Nanobody design against UPF0125 protein JI745_26035

The target is UPF0125 protein JI745_26035 from Burkholderiales.

Target sequence: MANAEPLAIELAYSPKPGKVERWALRLPAGSRVEDAILQSGVLTVHPELVLETLSVGVWGALRALDHPLRDRDRVEVYRPLKVDPKEARRLRYRSHRAKQAR

Starting nanobody, numbered sequentially along the chain: QVQLVETGGGLVQAGGSLRLSCAASGNISNILLMGWFRQAPGKQRELVAAIISNGIINYADSVKGRFTISRDNTKGSVYLQMNSLKPEDTAVYYCAAIKRRSEYHMEMYWGRGTQVTVSS

Co-folded model of the target and the binder:
Amino acid sequence: MANAEPLAIELAYSPKPGKVERWALRLPAGSRVEDAILQSGVLTVHPELVLETLSVGVWGALRALDHPLRDRDRVEVYRPLKVDPKEARRLRYRSHRAKQAR
Amino acid sequence: QVQLVETGGGLVQAGGSLRLSCAASGNISNILLMGWFRQAPGKQRELVAAIISNGIINYADSVKGRFTISRDNTKGSVYLQMNSLKPEDTAVYYCAAIKRRSEYHMEMYWGRGTQVTVSS
Repeated sequence: MANAEPLAIELAYSPKPGKVERWALRLPAGSRVEDAILQSGVLTVHPELVLETLSVGVWGALRALDHPLRDRDRVEVYRPLKVDPKEARRLRYRSHRAKQAR
Repeated sequence: QVQLVETGGGLVQAGGSLRLSCAASGNISNILLMGWFRQAPGKQRELVAAIISNGIINYADSVKGRFTISRDNTKGSVYLQMNSLKPEDTAVYYCAAIKRRSEYHMEMYWGRGTQVTVSS
């Protein structure tokens, strides 16, 4: 594995309003959103995230799990979709527009 | 759609060694992580060791230096070499796999577990 320069990534997850959990990660060049999620261990602390559709942003823009990361990217994991699609869109919209995940 | 079968558990004296094996079968494409979790009675299931598809290996602090995870890339099998076992390592050990199901879904699969008992 040729890792000429590792990526410095921040991952954030808000399990409930007003609470933000953060991880500082170093990942190999070429890593993707999914790699940050897996390496952070957020899925072991919050196993319910695996049972649901993930909503993930990079600097506030919604991204697929295979989206490539750049150095100093901020990955934001949002609470999973458990309601009808309209309600879920409203929740993601508020998260993206109101402020960065803390 | 993925089946995981653990073998290699058993009873061992403190200071001893065991090697756990996990065979994966079914649709094993797109596995992002394979690893081992353990659960002692009355305790939360906790990560022991995992290999991520990008080659990164994570260990729980309590097992670093004593346990080694490895994989057979051609079979989708994962192994856990457990050395210098302690009574506090006593637990049911579960093989786990995380698979990407779509651009936005991950799915976790668990084996049924194998008992490891470390006597003093």

All structures and binding effects here are computed, not measured, and may be mistaken.

1. The candidate combines p.Asn58His in CDR2 with p.Arg100Ser in CDR3 and is predicted to bind more weakly than the starting nanobody. Binder Asn58 only grazes the target, whereas Arg100 forms a salt bridge with target Glu34, despite lying near the positive target Arg32. Serine cannot keep that bridge, a plausible cause, but the candidate has no reliable pose and the mutations are not separated. The starting nanobody remains the working design.

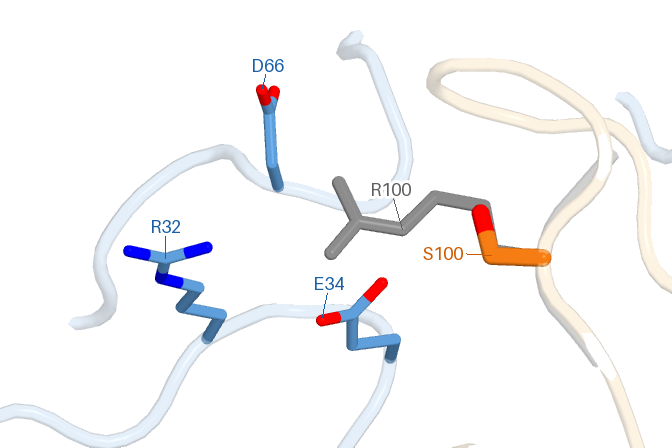
p.Arg100Ser is overlaid on the earlier pose, with the old side chain gray, the new one orange, and target Arg32, Glu34 and Asp66 blue. The close-ups each come from a single predicted structure, whose polar contacts are dashed; some don't hold up in repeat predictions, and the text doesn't count them.

2. With p.Leu32Gly in CDR1 and p.Glu107Phe in CDR3, predicted affinity decreases sharply. Binder Leu32 rests against target Glu34 and Leu38, while Glu107 has no stable contact. Stripping away the leucine side chain may remove useful packing, though the complex is too uncertain to assign blame. Neither mutation is kept.

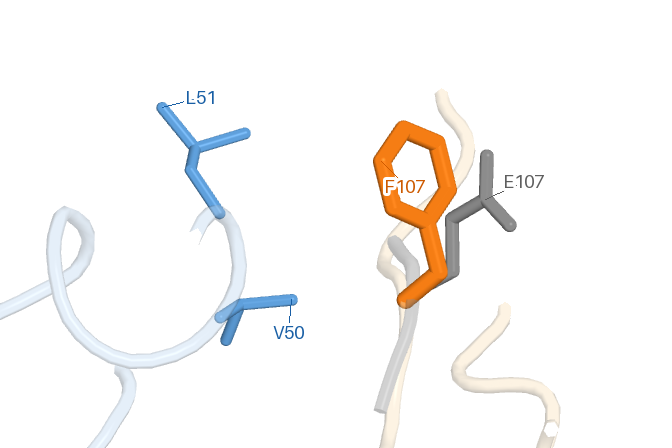
p.Glu107Phe is placed on the earlier pose beside target Val50 and Leu51.

3. Pairing p.Ser53Tyr in CDR2 with p.Met106Phe in CDR3 gives a candidate expected to be a stronger binder. Serine scarcely reaches target Asp35; tyrosine hydrogen-bonds to it and lies against target Leu38. Phenylalanine keeps methionine's contacts with target Glu34, Leu54 and Leu65, and trades Leu38 for Ile37 and Leu43. Binder Ile98 and Arg100 also gain packing. Either ring may help by covering more of this largely nonpolar surface, and both enter the working design.

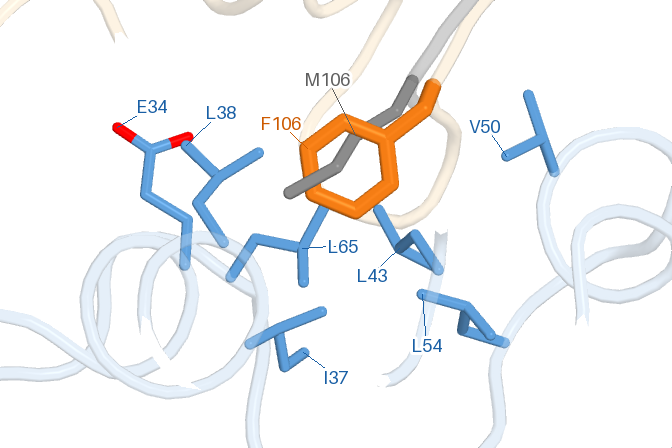
p.Met106Phe is shown among target Glu34, Ile37, Leu38, Leu43, Leu54 and Leu65.

4. The CDR2 mutation p.Tyr53Lys leaves predicted affinity about the same. Lysine loses tyrosine's contacts with target Asp35 and Leu38, while binder Glu103 picks up a contact with target Lys99. The tyrosine contacts therefore seem dispensable here, hinting that Phe106 matters more in candidate 3. The working design keeps Tyr53.

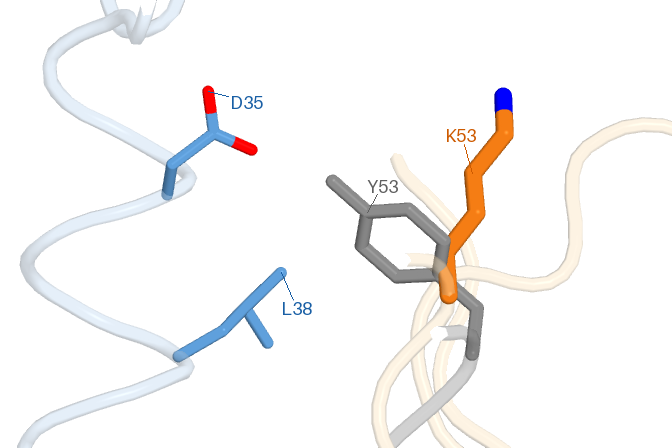
p.Tyr53Lys appears with target Asp35 and Leu38.

5. A candidate carrying p.Ile56Val in CDR2 is predicted to bind about as tightly as the working design. Both branched side chains touch target Gln39, so isoleucine's extra carbon appears unnecessary. Binder Tyr53 loses its packing against target Leu38 at no evident cost. Ile56 stays.

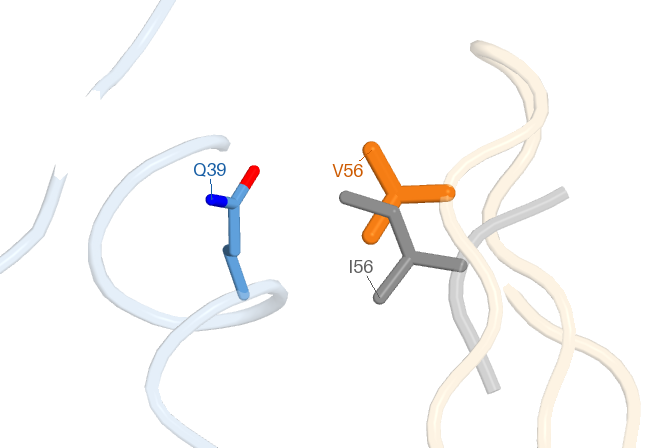
p.Ile56Val is drawn next to target Gln39.

6. After p.Tyr104Ser in CDR3, predicted affinity decreases. Tyrosine lies against target Ala64 and makes a backbone hydrogen bond with target Leu54. With serine, the nanobody adopts a different pose, and this residue's backbone pairs with target Arg22 instead. The ring may help position the loop, even though the hydrogen bond itself needs no side chain. Tyr104 is retained.

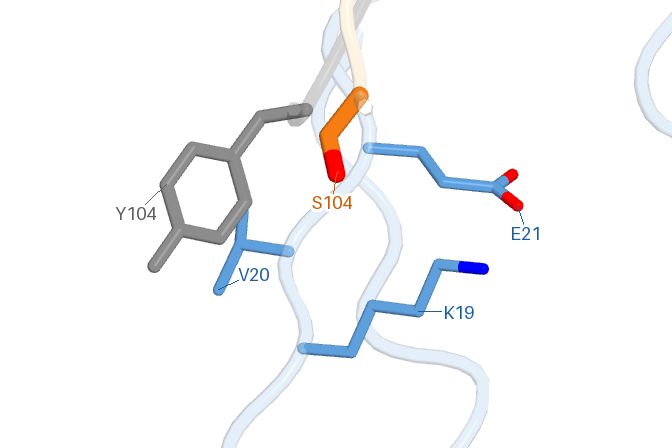
p.Tyr104Ser is shown near target Lys19, Val20 and Glu21, with the old binder overlaid on the new pose.

7. With p.Met108Arg in CDR3, the nanobody is predicted to bind much more tightly. Methionine simply touches target Val50. Arginine hydrogen-bonds to the backbone of target Leu43, Pro47 and Leu49, and lies along Pro47 and Leu51. Its guanidinium group probably suits this loop because it can donate hydrogen bonds to carbonyl oxygens in different directions. Elsewhere, binder Leu33, Ile98 and Arg101 gain contacts, while His105 lets go of target Thr53. Arg108 joins the working design.

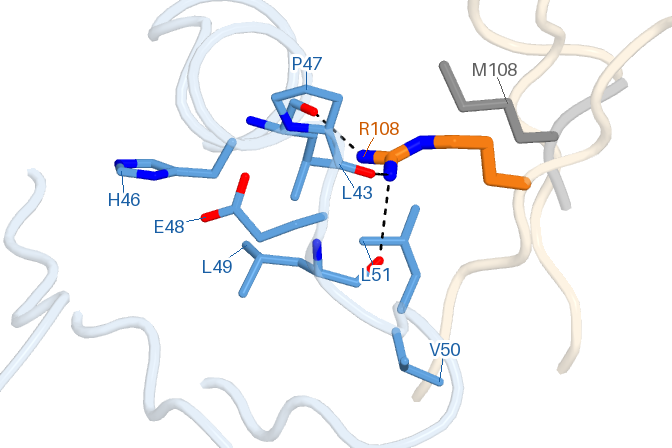
p.Met108Arg is shown with target Leu43 and the stretch from His46 to Leu51.

8. The p.Ile56Tyr candidate, altered in CDR2, is expected to be a much weaker binder. Isoleucine sits against target Gln39, but the tyrosine variant cannot be placed with confidence. Since valine is tolerated, a reasonable inference is that this site accommodates a compact side chain and lacks room for a large ring. The mutation is dropped.

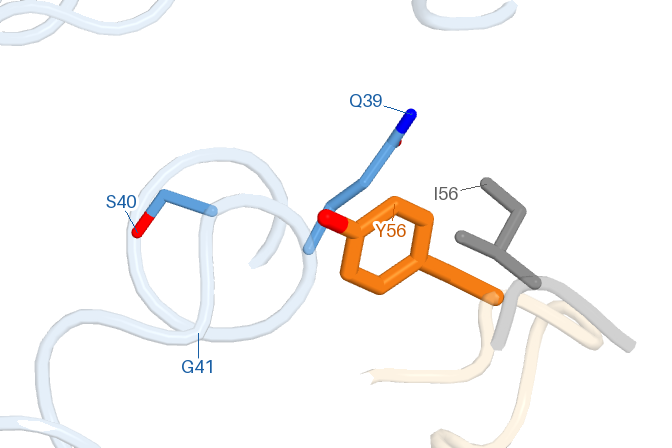
p.Ile56Tyr appears beside target Gln39, Ser40 and Gly41.

9. On making p.Arg100Lys in CDR3, predicted affinity decreases steeply. Arginine bridges to target Glu34 and contacts target Leu65; lysine yields no dependable pose. Positive charge alone is apparently insufficient. A need for arginine's reach and broad hydrogen-bonding group would fit both this result and the serine in candidate 1. Arg100 stays.

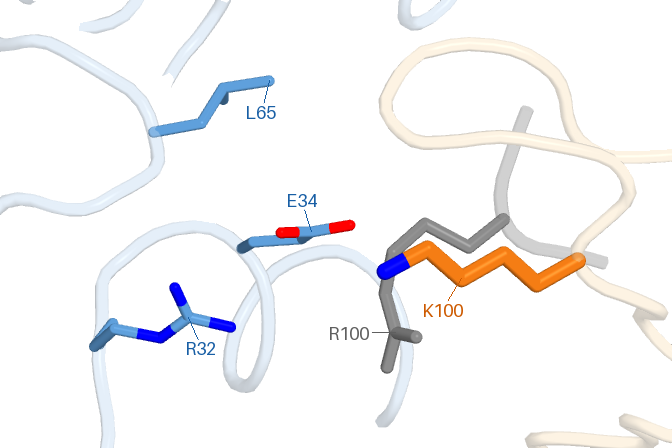
p.Arg100Lys is drawn with target Arg32, Glu34 and Leu65.

10. Together, p.Leu32Arg in CDR1 and p.Asn58Leu in CDR2 give a nanobody predicted to bind more tightly. Binder Arg32 preserves the packing against target Leu38 and adds a salt bridge to target Glu34. Leu58 brushes target Leu38, Gln39, Gly41 and Thr44, where asparagine has no lasting contact. Binder Arg100 also gains a salt bridge with target Asp66. Better pairing with these acidic residues may explain the gain, although Leu58 could contribute. Both mutations are carried forward.

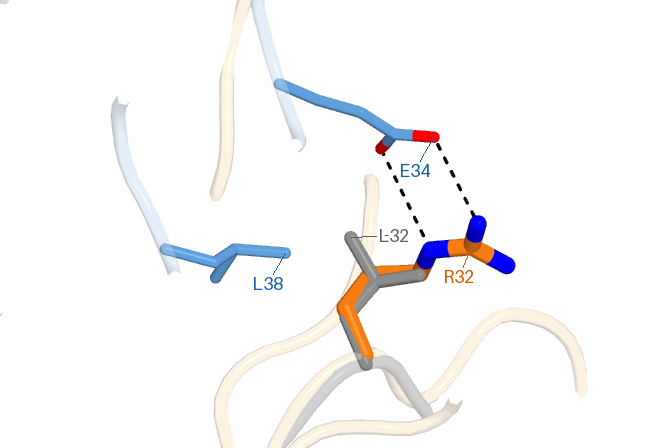
p.Leu32Arg is shown against target Glu34 and Leu38.

11. The candidate with p.Arg32Ser in CDR1 and p.Arg108Tyr in CDR3 is predicted to bind far more weakly. No trustworthy pose emerges, but serine cannot form the salt bridge to target Glu34, and tyrosine is unlikely to reproduce arginine's bonds to the backbone of target Leu43, His46, Pro47 and Leu49. Either loss could matter. The working design keeps both arginines.

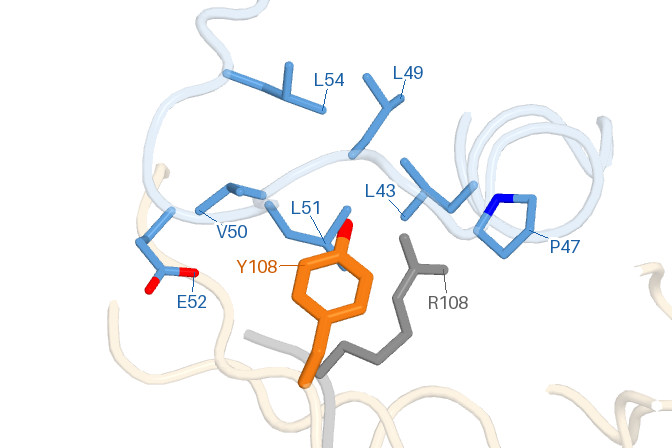
p.Arg108Tyr is overlaid on the earlier pose near target Leu43, Pro47, Leu49 and Leu51.

12. With p.Tyr104Val and p.Arg108Glu, both in CDR3, a much weaker binder is expected. Valine removes the ring that lies on target Arg63 and Ala64. Glutamate would offer negative charge to backbone carbonyls that previously accepted hydrogen bonds from arginine. Both explanations are tentative because the binding geometry is unresolved, and the pair is set aside.

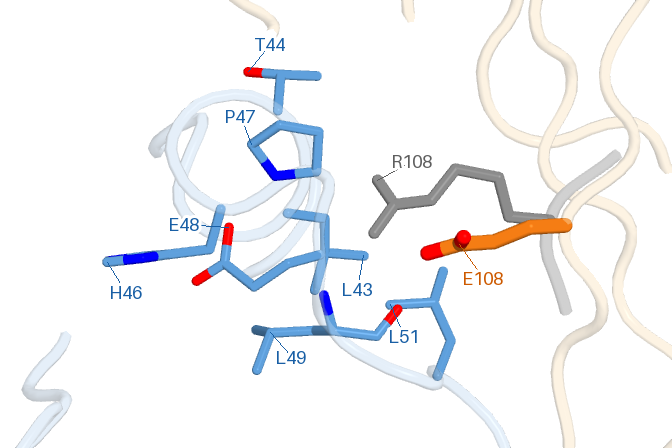
p.Arg108Glu is placed on the earlier pose by target Leu43, His46, Pro47 and Leu49.

13. When the CDR1 reversion p.Arg32Leu accompanies p.Phe106Leu in CDR3, predicted affinity decreases. Binder Leu32 still touches target Leu38, but its position no longer bridges to Glu34, and binder Arg100 loses its bridge to target Asp66. Leu106 retains the backbone bond to target Glu52 and contact with Leu51 and Leu65, yet misses Glu34, Ile37, Leu38 and Leu43. Lost charge pairing and sparser packing may both contribute. Neither mutation is adopted.

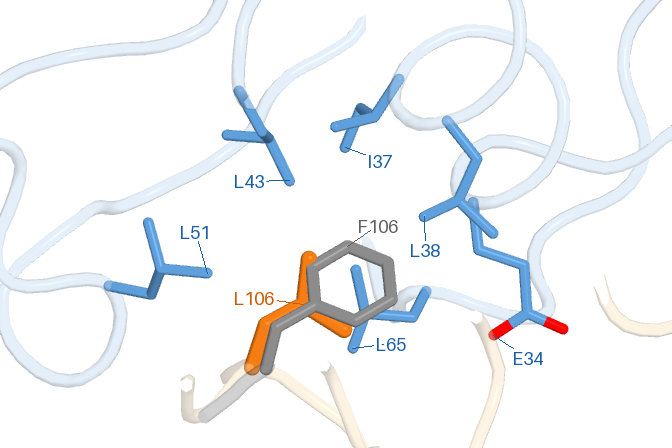
p.Phe106Leu appears among target Glu34, Ile37, Leu38, Leu43, Leu51 and Leu65.

14. The adjacent CDR3 mutations p.Tyr104Phe and p.His105Gln leave predicted affinity essentially unchanged. Phenylalanine covers target Arg63 and Ala64 as tyrosine does, suggesting that the hydroxyl is optional. Glutamine, like histidine, rests on target Glu52, and its hydrogen bond goes to the backbone of that residue instead of target Leu54. The working design stays as it is.

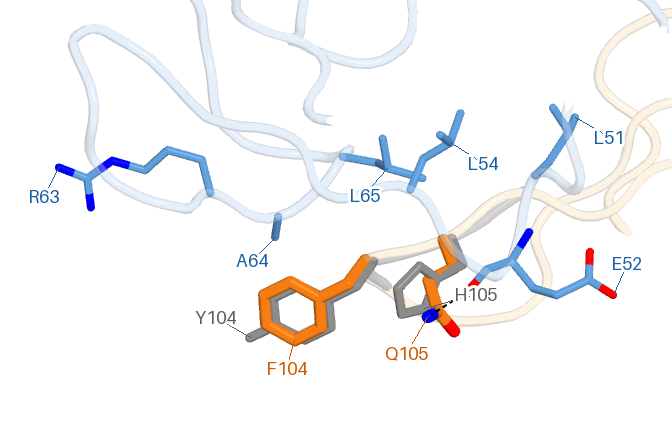
p.Tyr104Phe and p.His105Gln are drawn with target Glu52, Leu54, Arg63 and Ala64.

15. Combining p.Leu33Ser in CDR1 with p.Ile98Val in CDR3 produces a candidate predicted to bind much more weakly. Binder Leu33 contacts target Leu38 and Thr44, and binder Ile98 contacts target Leu43 and Leu51. Shortening both side chains, and making one polar, may leave this hydrophobic patch poorly covered, though there is no credible pose to confirm it. Leu33 and Ile98 remain.

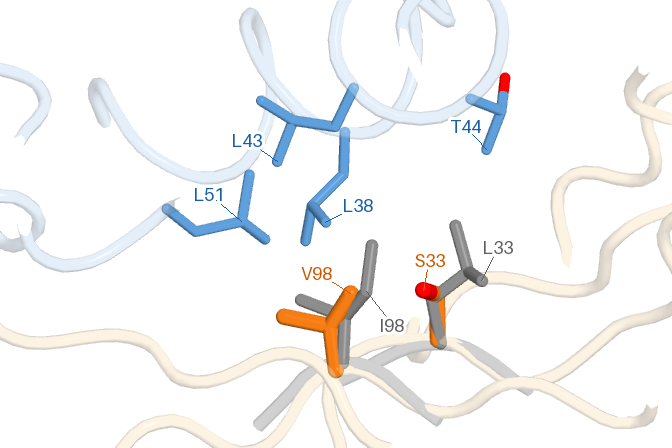
p.Leu33Ser and p.Ile98Val are overlaid on the earlier pose with target Leu38, Leu43, Thr44 and Leu51.

16. For p.Tyr53Lys in CDR2 plus p.Arg108Lys in CDR3, predicted affinity decreases greatly. Lys53 replaces tyrosine's contacts with a salt bridge to target Asp35. Lys108 bonds to the backbone of target Leu43 and touches Val50, but loses the bonds to His46, Pro47 and Leu49. Binder Phe37, Leu47 and Ile98 also lose packing, although binder Arg32, Tyr104 and Phe106 gain contacts. Because p.Tyr53Lys alone is neutral in an earlier background, losing the guanidinium at 108 is the likelier cause. Both mutations are discarded.

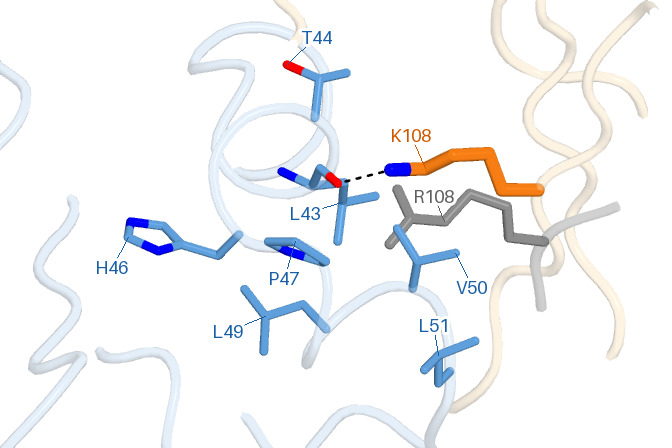
p.Arg108Lys is shown with target Leu43, His46, Pro47, Leu49 and Val50.

17. A nanobody bearing p.Arg32Trp in CDR1 and p.Phe106Asn in CDR3 is expected to be a far weaker binder. Tryptophan has no charge to pair with target Glu34, and small, polar asparagine seems a poor substitute for a ring among target Ile37, Leu38, Leu43, Leu51 and Leu65. The pose is uncertain and the two effects cannot be separated. The working design is unchanged.

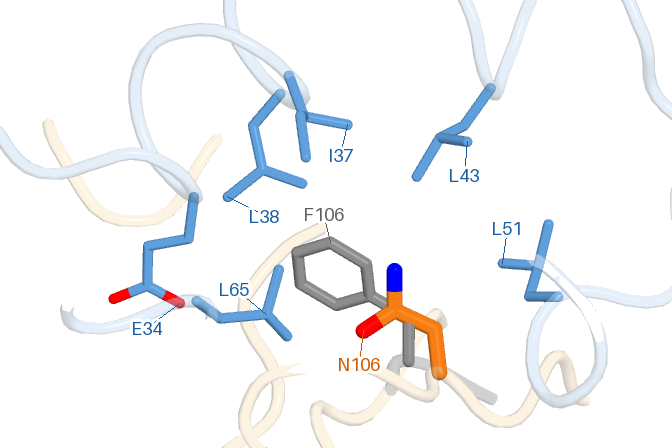
p.Phe106Asn is placed on the earlier pose among target Ile37, Leu38, Leu43, Leu51 and Leu65.

The best design overall is candidate 10, which carries p.Leu32Arg, p.Ser53Tyr, p.Asn58Leu, p.Met106Phe and p.Met108Arg. It is predicted to bind much more tightly than the starting nanobody, and its interface is modelled with confidence.

Final sequence: QVQLVETGGGLVQAGGSLRLSCAASGNISNIRLMGWFRQAPGKQRELVAAIIYNGIILYADSVKGRFTISRDNTKGSVYLQMNSLKPEDTAVYYCAAIKRRSEYHFERYWGRGTQVTVSS

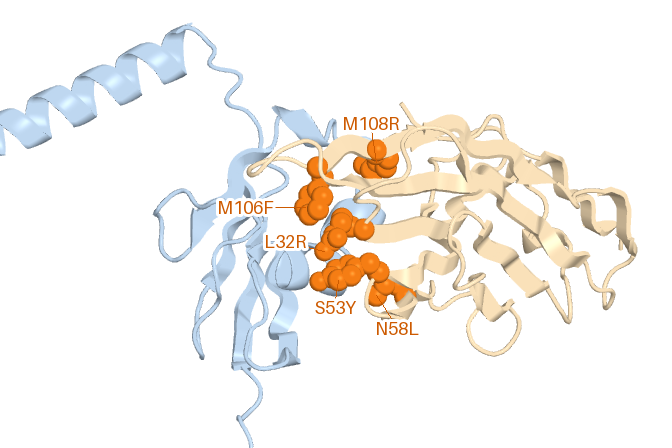
The whole final complex shows the target in pale blue and the binder in pale orange, with side chains that differ from the start as orange spheres.

Against this target, the predictions most clearly favor arginine at binder positions 108 and 100. Arg108 engages the target backbone between Leu43 and Leu49, while Arg100 pairs with target Glu34 and Asp66. Evidence from paired mutations also favors binder Arg32 beside target Glu34, and binder Phe106, Leu33 and Ile98 over the hydrophobic patch around target Leu38, Leu43 and Leu51. Binder position 104 appears to need an aromatic ring and position 56 a compact branched side chain, whereas 53 and 105 allow some variation and the role of Leu58 is unresolved. The predictions argue against smaller or more polar residues over the hydrophobic patch, a bulky ring at 56, and replacing Arg100 or Arg108, even with lysine.